# Antibody Fv replacements against Protein E6

The target was Protein E6 from Taupapillomavirus 1.

Target sequence: MAKPMRIRSLCEETGSTASSILISCIFCLKLLTEEEKLLFDRKFLSLVWRGDSPFGICERCCWQRAQLDCILNRDCCLEADGVQALFQRPLCSLIVRCMCCLRPLSLEEKNWCAATGQTFMLVRRHWRSTCPTCLASL

Starting Fv, numbered sequentially along each chain: VH: EVQLVESGAEVKKPGASVKVSCKASGYTSTNALVTWVRQAPGQGLEWMGWILFNNGGTNYAQRLQGRVTMTTDTSTSTAYMELRSLRSDDTAVYYCARYSDDDFRDGEYYGPPWGQGTLVTVSS VL: DIQMTQSPSSLSASVGDRVTITCRASQSVINFLNWYQQKPGKAPKLLISAIKGLASGVPSRFSGSGSGTDFTLTISSLQPDDFATYYCQQDYSSAWTFGQGTKLEIK

Structure prediction before any mutation:
Amino acid sequence: MAKPMRIRSLCEETGSTASSILISCIFCLKLLTEEEKLLFDRKFLSLVWRGDSPFGICERCCWQRAQLDCILNRDCCLEADGVQALFQRPLCSLIVRCMCCLRPLSLEEKNWCAATGQTFMLVRRHWRSTCPTCLASL
Amino acid sequence: EVQLVESGAEVKKPGASVKVSCKASGYTSTNALVTWVRQAPGQGLEWMGWILFNNGGTNYAQRLQGRVTMTTDTSTSTAYMELRSLRSDDTAVYYCARYSDDDFRDGEYYGPPWGQGTLVTVSS
Amino acid sequence: DIQMTQSPSSLSASVGDRVTITCRASQSVINFLNWYQQKPGKAPKLLISAIKGLASGVPSRFSGSGSGTDFTLTISSLQPDDFATYYCQQDYSSAWTFGQGTKLEIK
Repeated sequence: MAKPMRIRSLCEETGSTASSILISCIFCLKLLTEEEKLLFDRKFLSLVWRGDSPFGICERCCWQRAQLDCILNRDCCLEADGVQALFQRPLCSLIVRCMCCLRPLSLEEKNWCAATGQTFMLVRRHWRSTCPTCLASL
Repeated sequence: EVQLVESGAEVKKPGASVKVSCKASGYTSTNALVTWVRQAPGQGLEWMGWILFNNGGTNYAQRLQGRVTMTTDTSTSTAYMELRSLRSDDTAVYYCARYSDDDFRDGEYYGPPWGQGTLVTVSS
Repeated sequence: DIQMTQSPSSLSASVGDRVTITCRASQSVINFLNWYQQKPGKAPKLLISAIKGLASGVPSRFSGSGSGTDFTLTISSLQPDDFATYYCQQDYSSAWTFGQGTKLEIK
């Protein structure tokens, strides 16, 4: 049987709750808080399995590693019109994650980024921009 | 743990060139960015540019365009910075710093390692 | 290029004081704002990455906060080891920039 990729699915398989299940960050090895476990699933991130042990990513590691990843692996920066023209795909067909928190952007959020002139950054062949929540809280 | 060792201090006359080396010891990833930063006596930090170790891509500070060249030698894990047409206001300590995913140890980020600095003195 | 302006340029404080250093960017740098500490004769050392991400080995009395143009480094209770020069630095644009520095001296 394939190992679950979501914390919620793992909870269902084991009869656990988000508060009771123990998930360590793959990077810092600290336990995720209940809120971090819920955010992990809401971000559509996938569990990494080391043997029978599941790992996620905590918010601190997510924040720091996302920034370094953009510095080391940035391919280009474009505005939304440039992205659509160069790659011949509409924004609705592109998966775009926040460069700060890695949460996937909804179509409304991608359109907001385009309307406000936010940068679209190509990192490791995947698109990043800035979600309104991170931008507002910056 | 990665350590960066820079070449020794140099004294140069105006109009000359200087080439500072920055060698990484220990295991290093080829996915790395080396930046060069200088500091004139009693002054703040001035960014000079960076170079990507994998492909040699560079970006230089606008004030130094045309006078600076950064290169790498992946076989020796060494980065180089050459500054040409030296002037007296190029007198500074020249630092290198190396950014890489390898700078995470036991899941903790310690930041980039820095070289010890190379004093370059430009005087007539 | 993105200009980074620090305030104050120098500061005298006593052990135990709460210290605040500010940094302003000429345009938004999103979360690409870092803080460095430098002691005389030494290379800079990263304290904080991405506004608020404390580097490992950095004491918890250091904290960072801010928005896309206005940023703050705070030392909650100053210790003797904290007397140094502090720099903010942006790496949002391809051309990186440092603030002019803030020298923190013992009163």

All structures and binding effects here were predicted, not measured, and may be mistaken.

## Heavy-chain G107S/light-chain K52S

This candidate was far inferior to the starting baseline by the score. Heavy-chain Gly107 in CDR-H3 had made a backbone hydrogen bond with target Phe27, and light-chain Lys52 in CDR-L2 had rested against target Trp63. With both serines, no reliable complex emerged. Serine is less flexible than glycine and shorter than lysine, so either replacement could have been responsible.

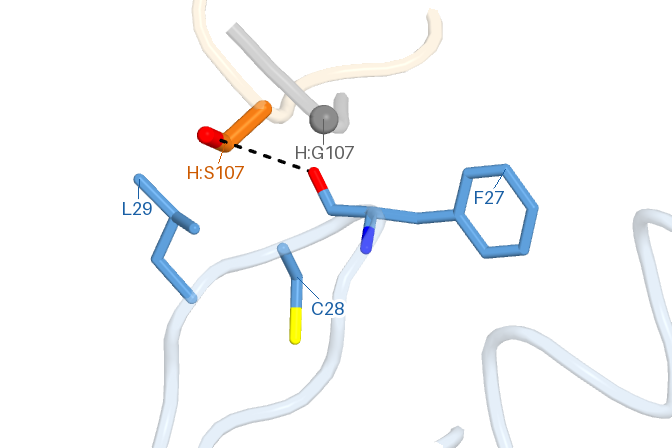
Heavy-chain G107S is shown near target Phe27, Cys28 and Leu29, with the old side chain gray, the new one orange and target residues blue. Dashes in these pictures mark polar contacts in a single prediction; the text goes by what most predictions agree on, which may be fewer bonds.

## Heavy-chain S100T/light-chain Y92D

By the score, this pair fell far below the baseline. Heavy-chain Ser100 had only grazed target Leu68 and Leu72, while light-chain Tyr92 in CDR-L3 had hydrogen-bonded to target Thr119 and, through its backbone, Arg74. The candidate could not be placed with confidence. Aspartate lacks tyrosine's reach, a plausible but unisolated cause.

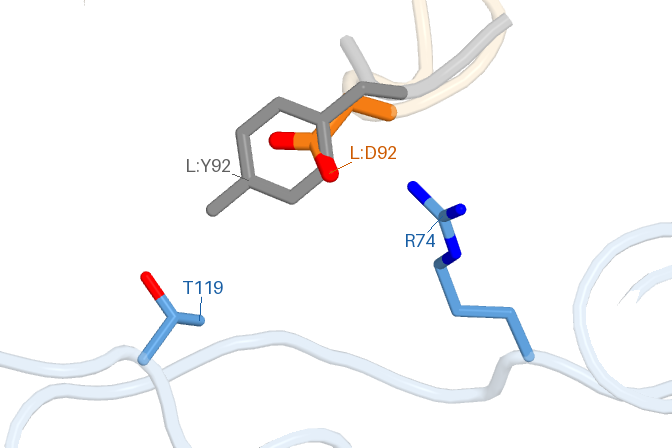
Light-chain Y92D is shown with target Arg74 and Thr119.

## Heavy-chain L52E/light-chain S49G

The score rated these replacements far inferior. Heavy-chain Leu52 in CDR-H2 had lain at the edge of target Leu72, and light-chain framework Ser49 had brushed target Gln64 and Gln67. No dependable binding arrangement was predicted afterward, and such faint contacts did not explain why.

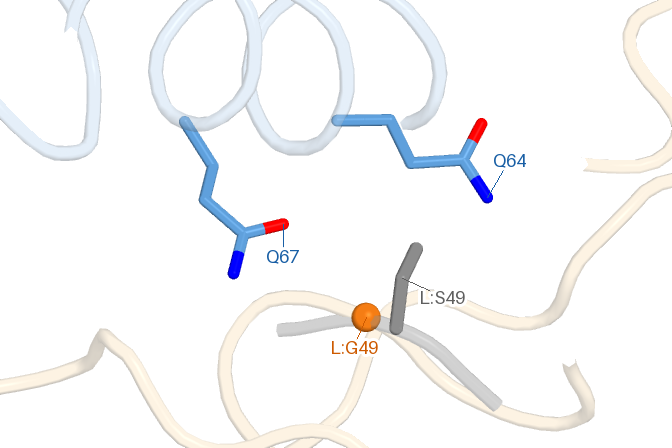
Light-chain S49G is shown with target Gln64 and Gln67.

## Heavy-chain G107D/light-chain F32L

This candidate proved inferior by the score. Heavy-chain Asp107 leaned on target Leu29 and lacked glycine's backbone bond to Phe27. In CDR-L1, light-chain Phe32 had covered target Gln67, Cys70, Ile71 and Met99, whereas leucine retained only Gln67. New contacts elsewhere, including heavy-chain Tyr99 against target Ile71, apparently did not make up for these losses.

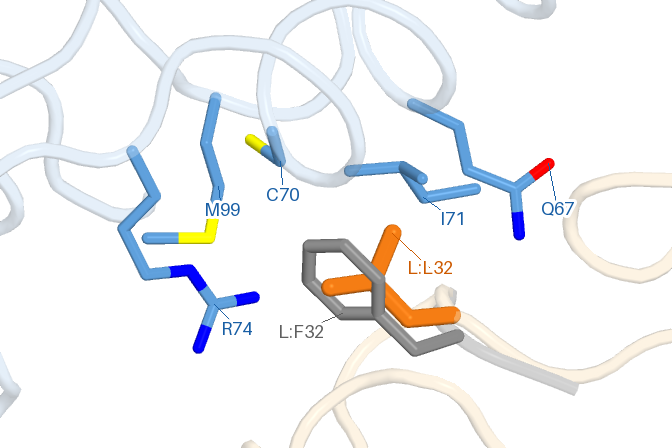
Light-chain F32L is shown with target Gln67, Cys70, Ile71, Arg74 and Met99.

## Heavy-chain F104W/light-chain N31F

The pair was superior by the score and became the baseline. Heavy-chain Trp104 kept phenylalanine's contacts with target Arg65 and Leu68 and also reached Phe27. Light-chain Asn31 had touched target Trp63 and Cys100; phenylalanine extended this to Ala66, Gln67, Met99 and Leu138. Neighboring light-chain Phe32 also gained target Met121. Both larger rings probably buried more nonpolar surface, though their contributions could not be separated.

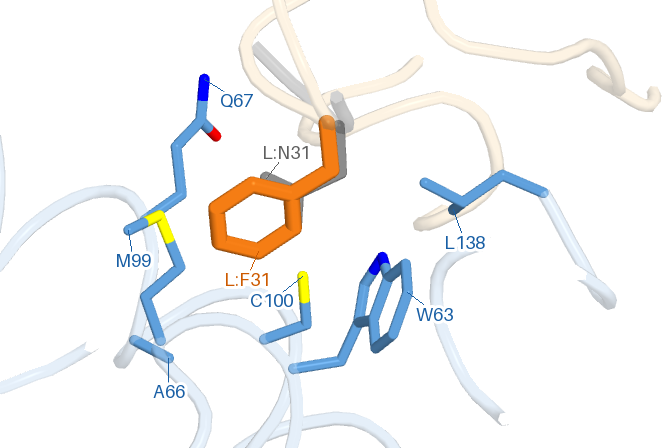
Light-chain N31F is shown with target Trp63, Ala66, Gln67, Met99, Cys100 and Leu138.

## Light-chain G53F

By the score, this single replacement was superior, and it was carried forward. Light-chain Gly53 in CDR-L2 had offered a backbone hydrogen bond to target Gln64. Phenylalanine instead lay against Arg60, Trp63 and Gln64 on the target helix, whose indole and long side chains suit an aromatic partner. That packing seemingly outweighed the loss of heavy-chain Asn31's bond to target Asn73 and heavy-chain Asp101's salt bridges to target Arg65 and Arg124.

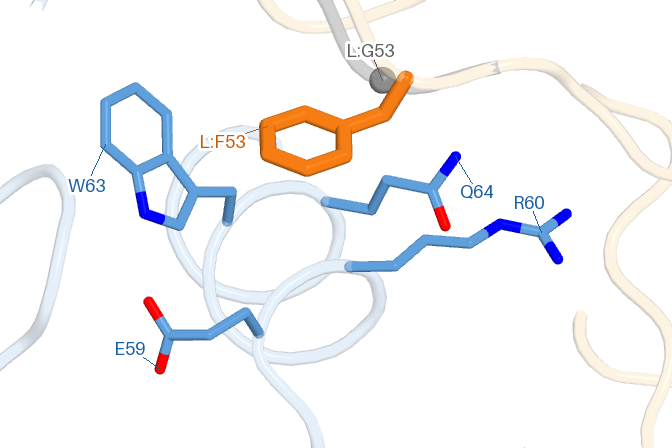
Light-chain G53F is shown with target Glu59, Arg60, Trp63 and Gln64.

## Heavy-chain G107M/light-chain Y92S

The score placed this candidate as inferior to the new baseline. Heavy-chain Gly107 by now only skimmed target Phe27 and Cys28, and methionine did no more. Light-chain Ser92 preserved the backbone bond to target Arg74 but lost tyrosine's bond to Thr119. As with aspartate earlier, a short side chain at this position may have been the problem.

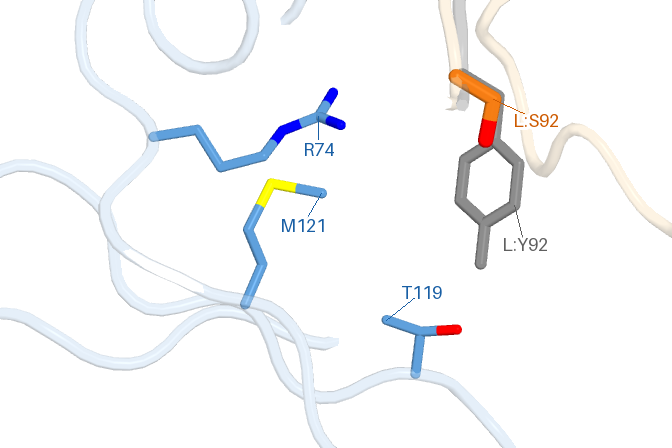
Light-chain Y92S is shown with target Arg74, Thr119 and Met121.

## Heavy-chain D103L/light-chain D91T

These replacements were superior by the score, and both entered the baseline. Heavy-chain Asp103 had made no stable contact, while leucine settled against target Leu68. Light-chain Thr91 gave up aspartate's hydrogen bond to target Gln67 but stayed against Ile71. Removing charges beside these hydrophobic residues may have eased their burial.

Heavy-chain Asn31 and Asp101 also recovered their polar contacts, while heavy-chain Trp104 left target Leu68 and light-chain Ala50 lost a backbone bond to target Gln67.

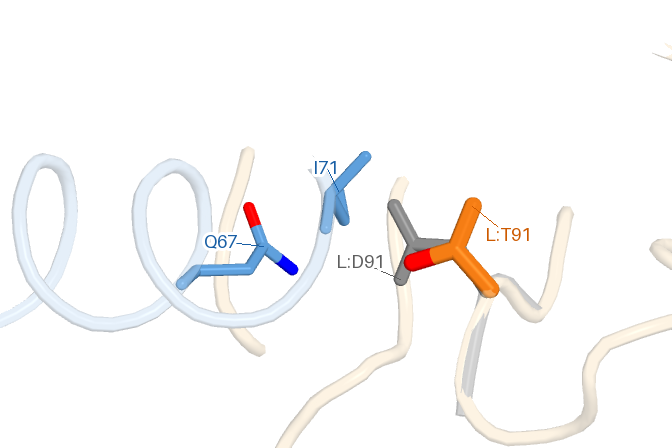
Light-chain D91T is shown with target Gln67 and Ile71.

## Heavy-chain L52R/light-chain I30T

The candidate was about level with the baseline by the score and was not kept. Where heavy-chain Leu52 had scarcely met target Leu72, arginine hydrogen-bonded to the backbone of Ile71 and Leu72. Light-chain Thr30 loosened the packing that isoleucine had provided against target Met99 and Thr130. The effects may have cancelled, or both may have been small.

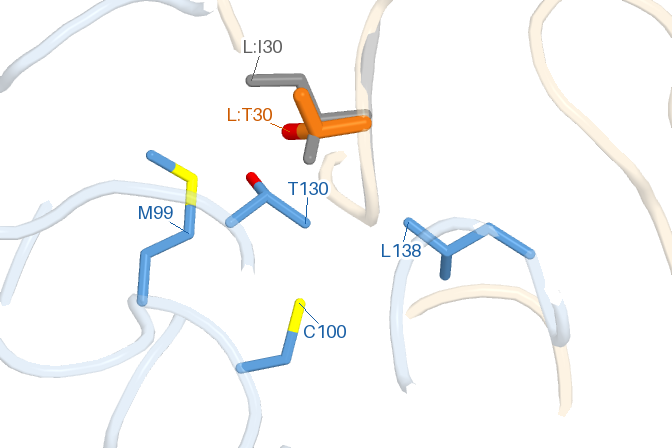
Light-chain I30T is shown with target Met99, Cys100, Thr130 and Leu138.

## Heavy-chain L52R/E108K

The score showed essentially no change, so the baseline stood. Heavy-chain Arg52 again bonded to the backbone of target Ile71 and Leu72. Heavy-chain Glu108, originally paired with target Arg60, had no lasting partner in this baseline, and lysine found none. The arginine's bonds perhaps only repaid the cost of shedding water.

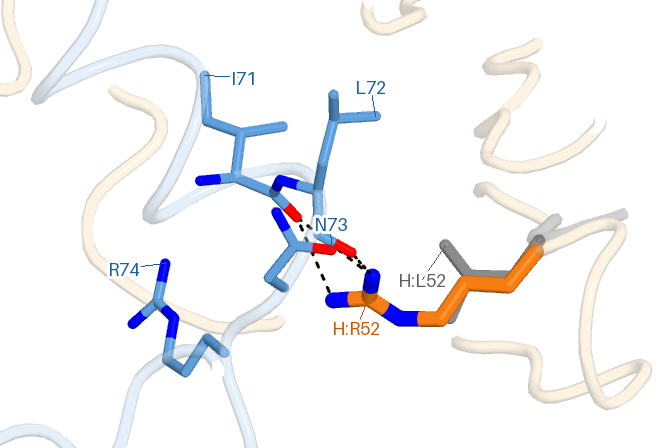
Heavy-chain L52R is shown with target Ile71, Leu72, Asn73 and Arg74.

## Heavy-chain Y109W/light-chain F32L

This combination came out far inferior by the score. Heavy-chain Trp109 sat against target Gln64, as tyrosine had. Light-chain Leu32 held target Gln67 and Cys70 but lost phenylalanine's reach to Met99 and Met121, and light-chain Phe31 lost its backbone bond to target Gln67. Both candidates with Leu32 had now lost Met99 and fared worse, suggesting that this site needed the ring, although tryptophan's bulk could also have contributed.

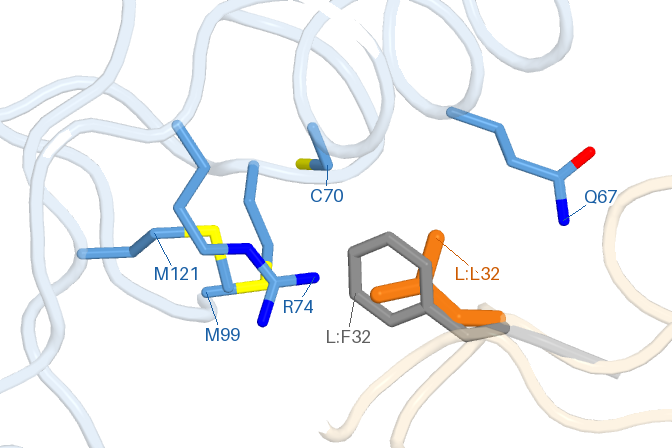
Light-chain F32L is shown with target Gln67, Cys70, Arg74, Met99 and Met121.

## Heavy-chain D101E/W104F

By the score, the pair was inferior. Heavy-chain Glu101 kept the salt bridge to target Arg124 but lost both aspartate's salt bridge and its backbone bond to Arg65, possibly because the longer side chain fitted less well. Heavy-chain Phe104 contacted target Leu68 in place of Phe27, while heavy-chain Leu103 lost its hold on Leu68. A new salt bridge from heavy-chain Glu108 to target Lys30 did not rescue the candidate.

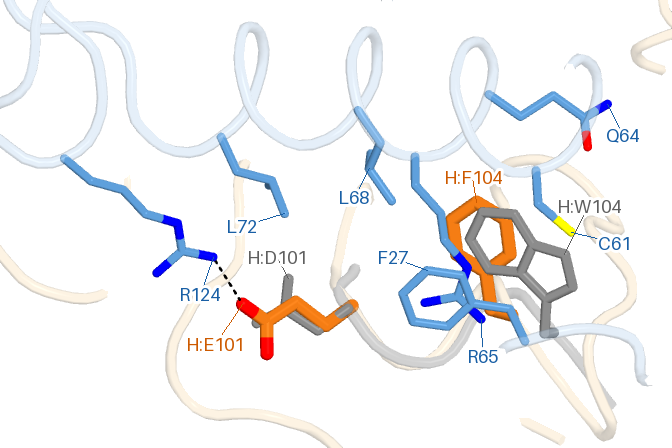
Heavy-chain D101E/W104F is shown with target Phe27, Cys61, Gln64, Arg65, Leu68, Leu72 and Arg124.

## Heavy-chain E108K

Alone, this replacement was roughly equivalent to the baseline by the score and was not adopted. Neither glutamate nor lysine engaged the target consistently, which probably explained the tolerance of a charge reversal. The result also suggested that heavy-chain L52R had done little when paired with it.

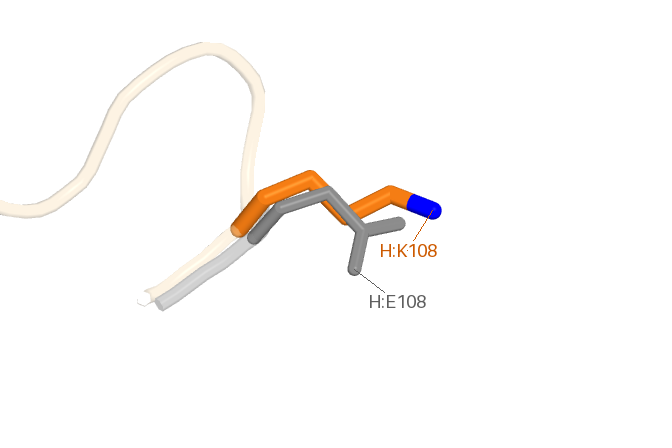
Heavy-chain E108K is shown, with no target residue near enough to draw.

## Heavy-chain W104F/Y109L

The score judged this candidate inferior. Heavy-chain Phe104 again exchanged target Phe27 for Leu68, and heavy-chain Leu109 maintained tyrosine's contact with target Gln64. Heavy-chain Glu108 gained salt bridges to target Lys30 and Arg60, but heavy-chain Asp101 lost its own, and light-chain Ile51 left target Leu138. Both reversions to Phe104 had fared worse, pointing toward tryptophan without isolating it.

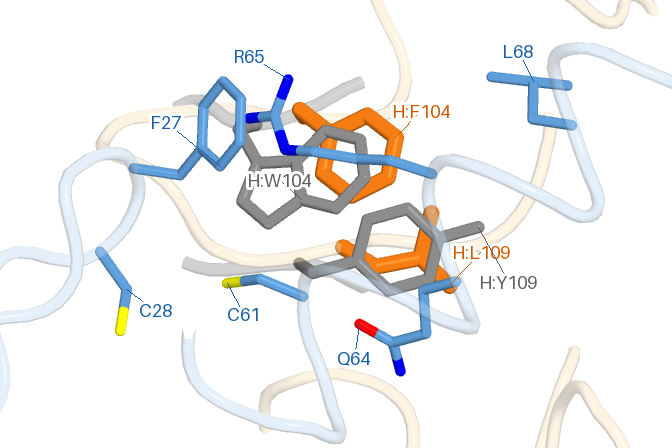
Heavy-chain W104F/Y109L is shown with target Phe27, Cys28, Cys61, Gln64, Arg65 and Leu68.

## The resulting design and the target's preferences

The best design combined heavy-chain D103L/F104W with light-chain N31F/G53F/D91T. It was far superior to the start by the score, with a confidently predicted interface.

Final sequence: VH: EVQLVESGAEVKKPGASVKVSCKASGYTSTNALVTWVRQAPGQGLEWMGWILFNNGGTNYAQRLQGRVTMTTDTSTSTAYMELRSLRSDDTAVYYCARYSDDLWRDGEYYGPPWGQGTLVTVSS VL: DIQMTQSPSSLSASVGDRVTITCRASQSVIFFLNWYQQKPGKAPKLLISAIKFLASGVPSRFSGSGSGTDFTLTISSLQPDDFATYYCQQTYSSAWTFGQGTKLEIK

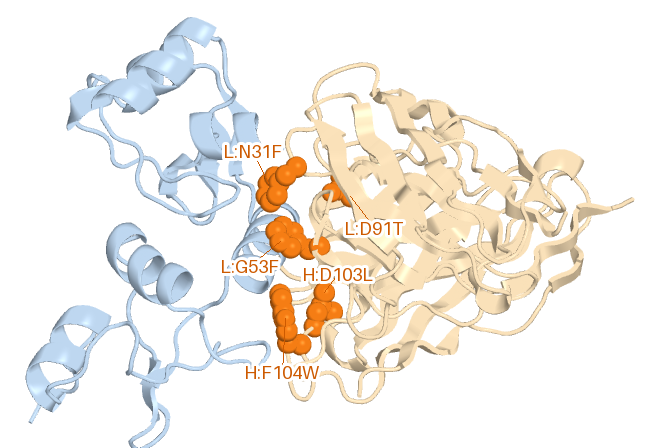
The whole final complex is shown with the target pale blue, the binder pale orange and the side chains that differ from the start as orange spheres.

The predictions favored aromatic coverage of the target helix from Arg60 to Ile71 and the nearby methionines. Light-chain Phe53, against target Arg60, Trp63 and Gln64, was the only gain traced to a single replacement. Paired replacements supported light-chain Phe31 between target Trp63 and Cys100, light-chain Phe32 reaching target Met99 and Met121, and heavy-chain Trp104 reaching target Phe27.

Uncharged side chains were favored beside target Leu68 and Ile71, supplied together by heavy-chain Leu103 and light-chain Thr91. The preferred polar contacts came from heavy-chain Asp101, bridging target Arg65 and Arg124, and light-chain Tyr92, reaching target Thr119.

The predictions argued against shrinking light-chain Phe32, light-chain Tyr92 or heavy-chain Trp104, and against lengthening heavy-chain Asp101, though each was tested only alongside another replacement. Every candidate that replaced heavy-chain Gly107 or Tyr109 also lost ground, as did those carrying heavy-chain S100T or L52E, or light-chain S49G or K52S, with the same uncertainty. Arginine at heavy-chain position 52 and lysine at 108 were tolerated but brought no predicted gain in binding.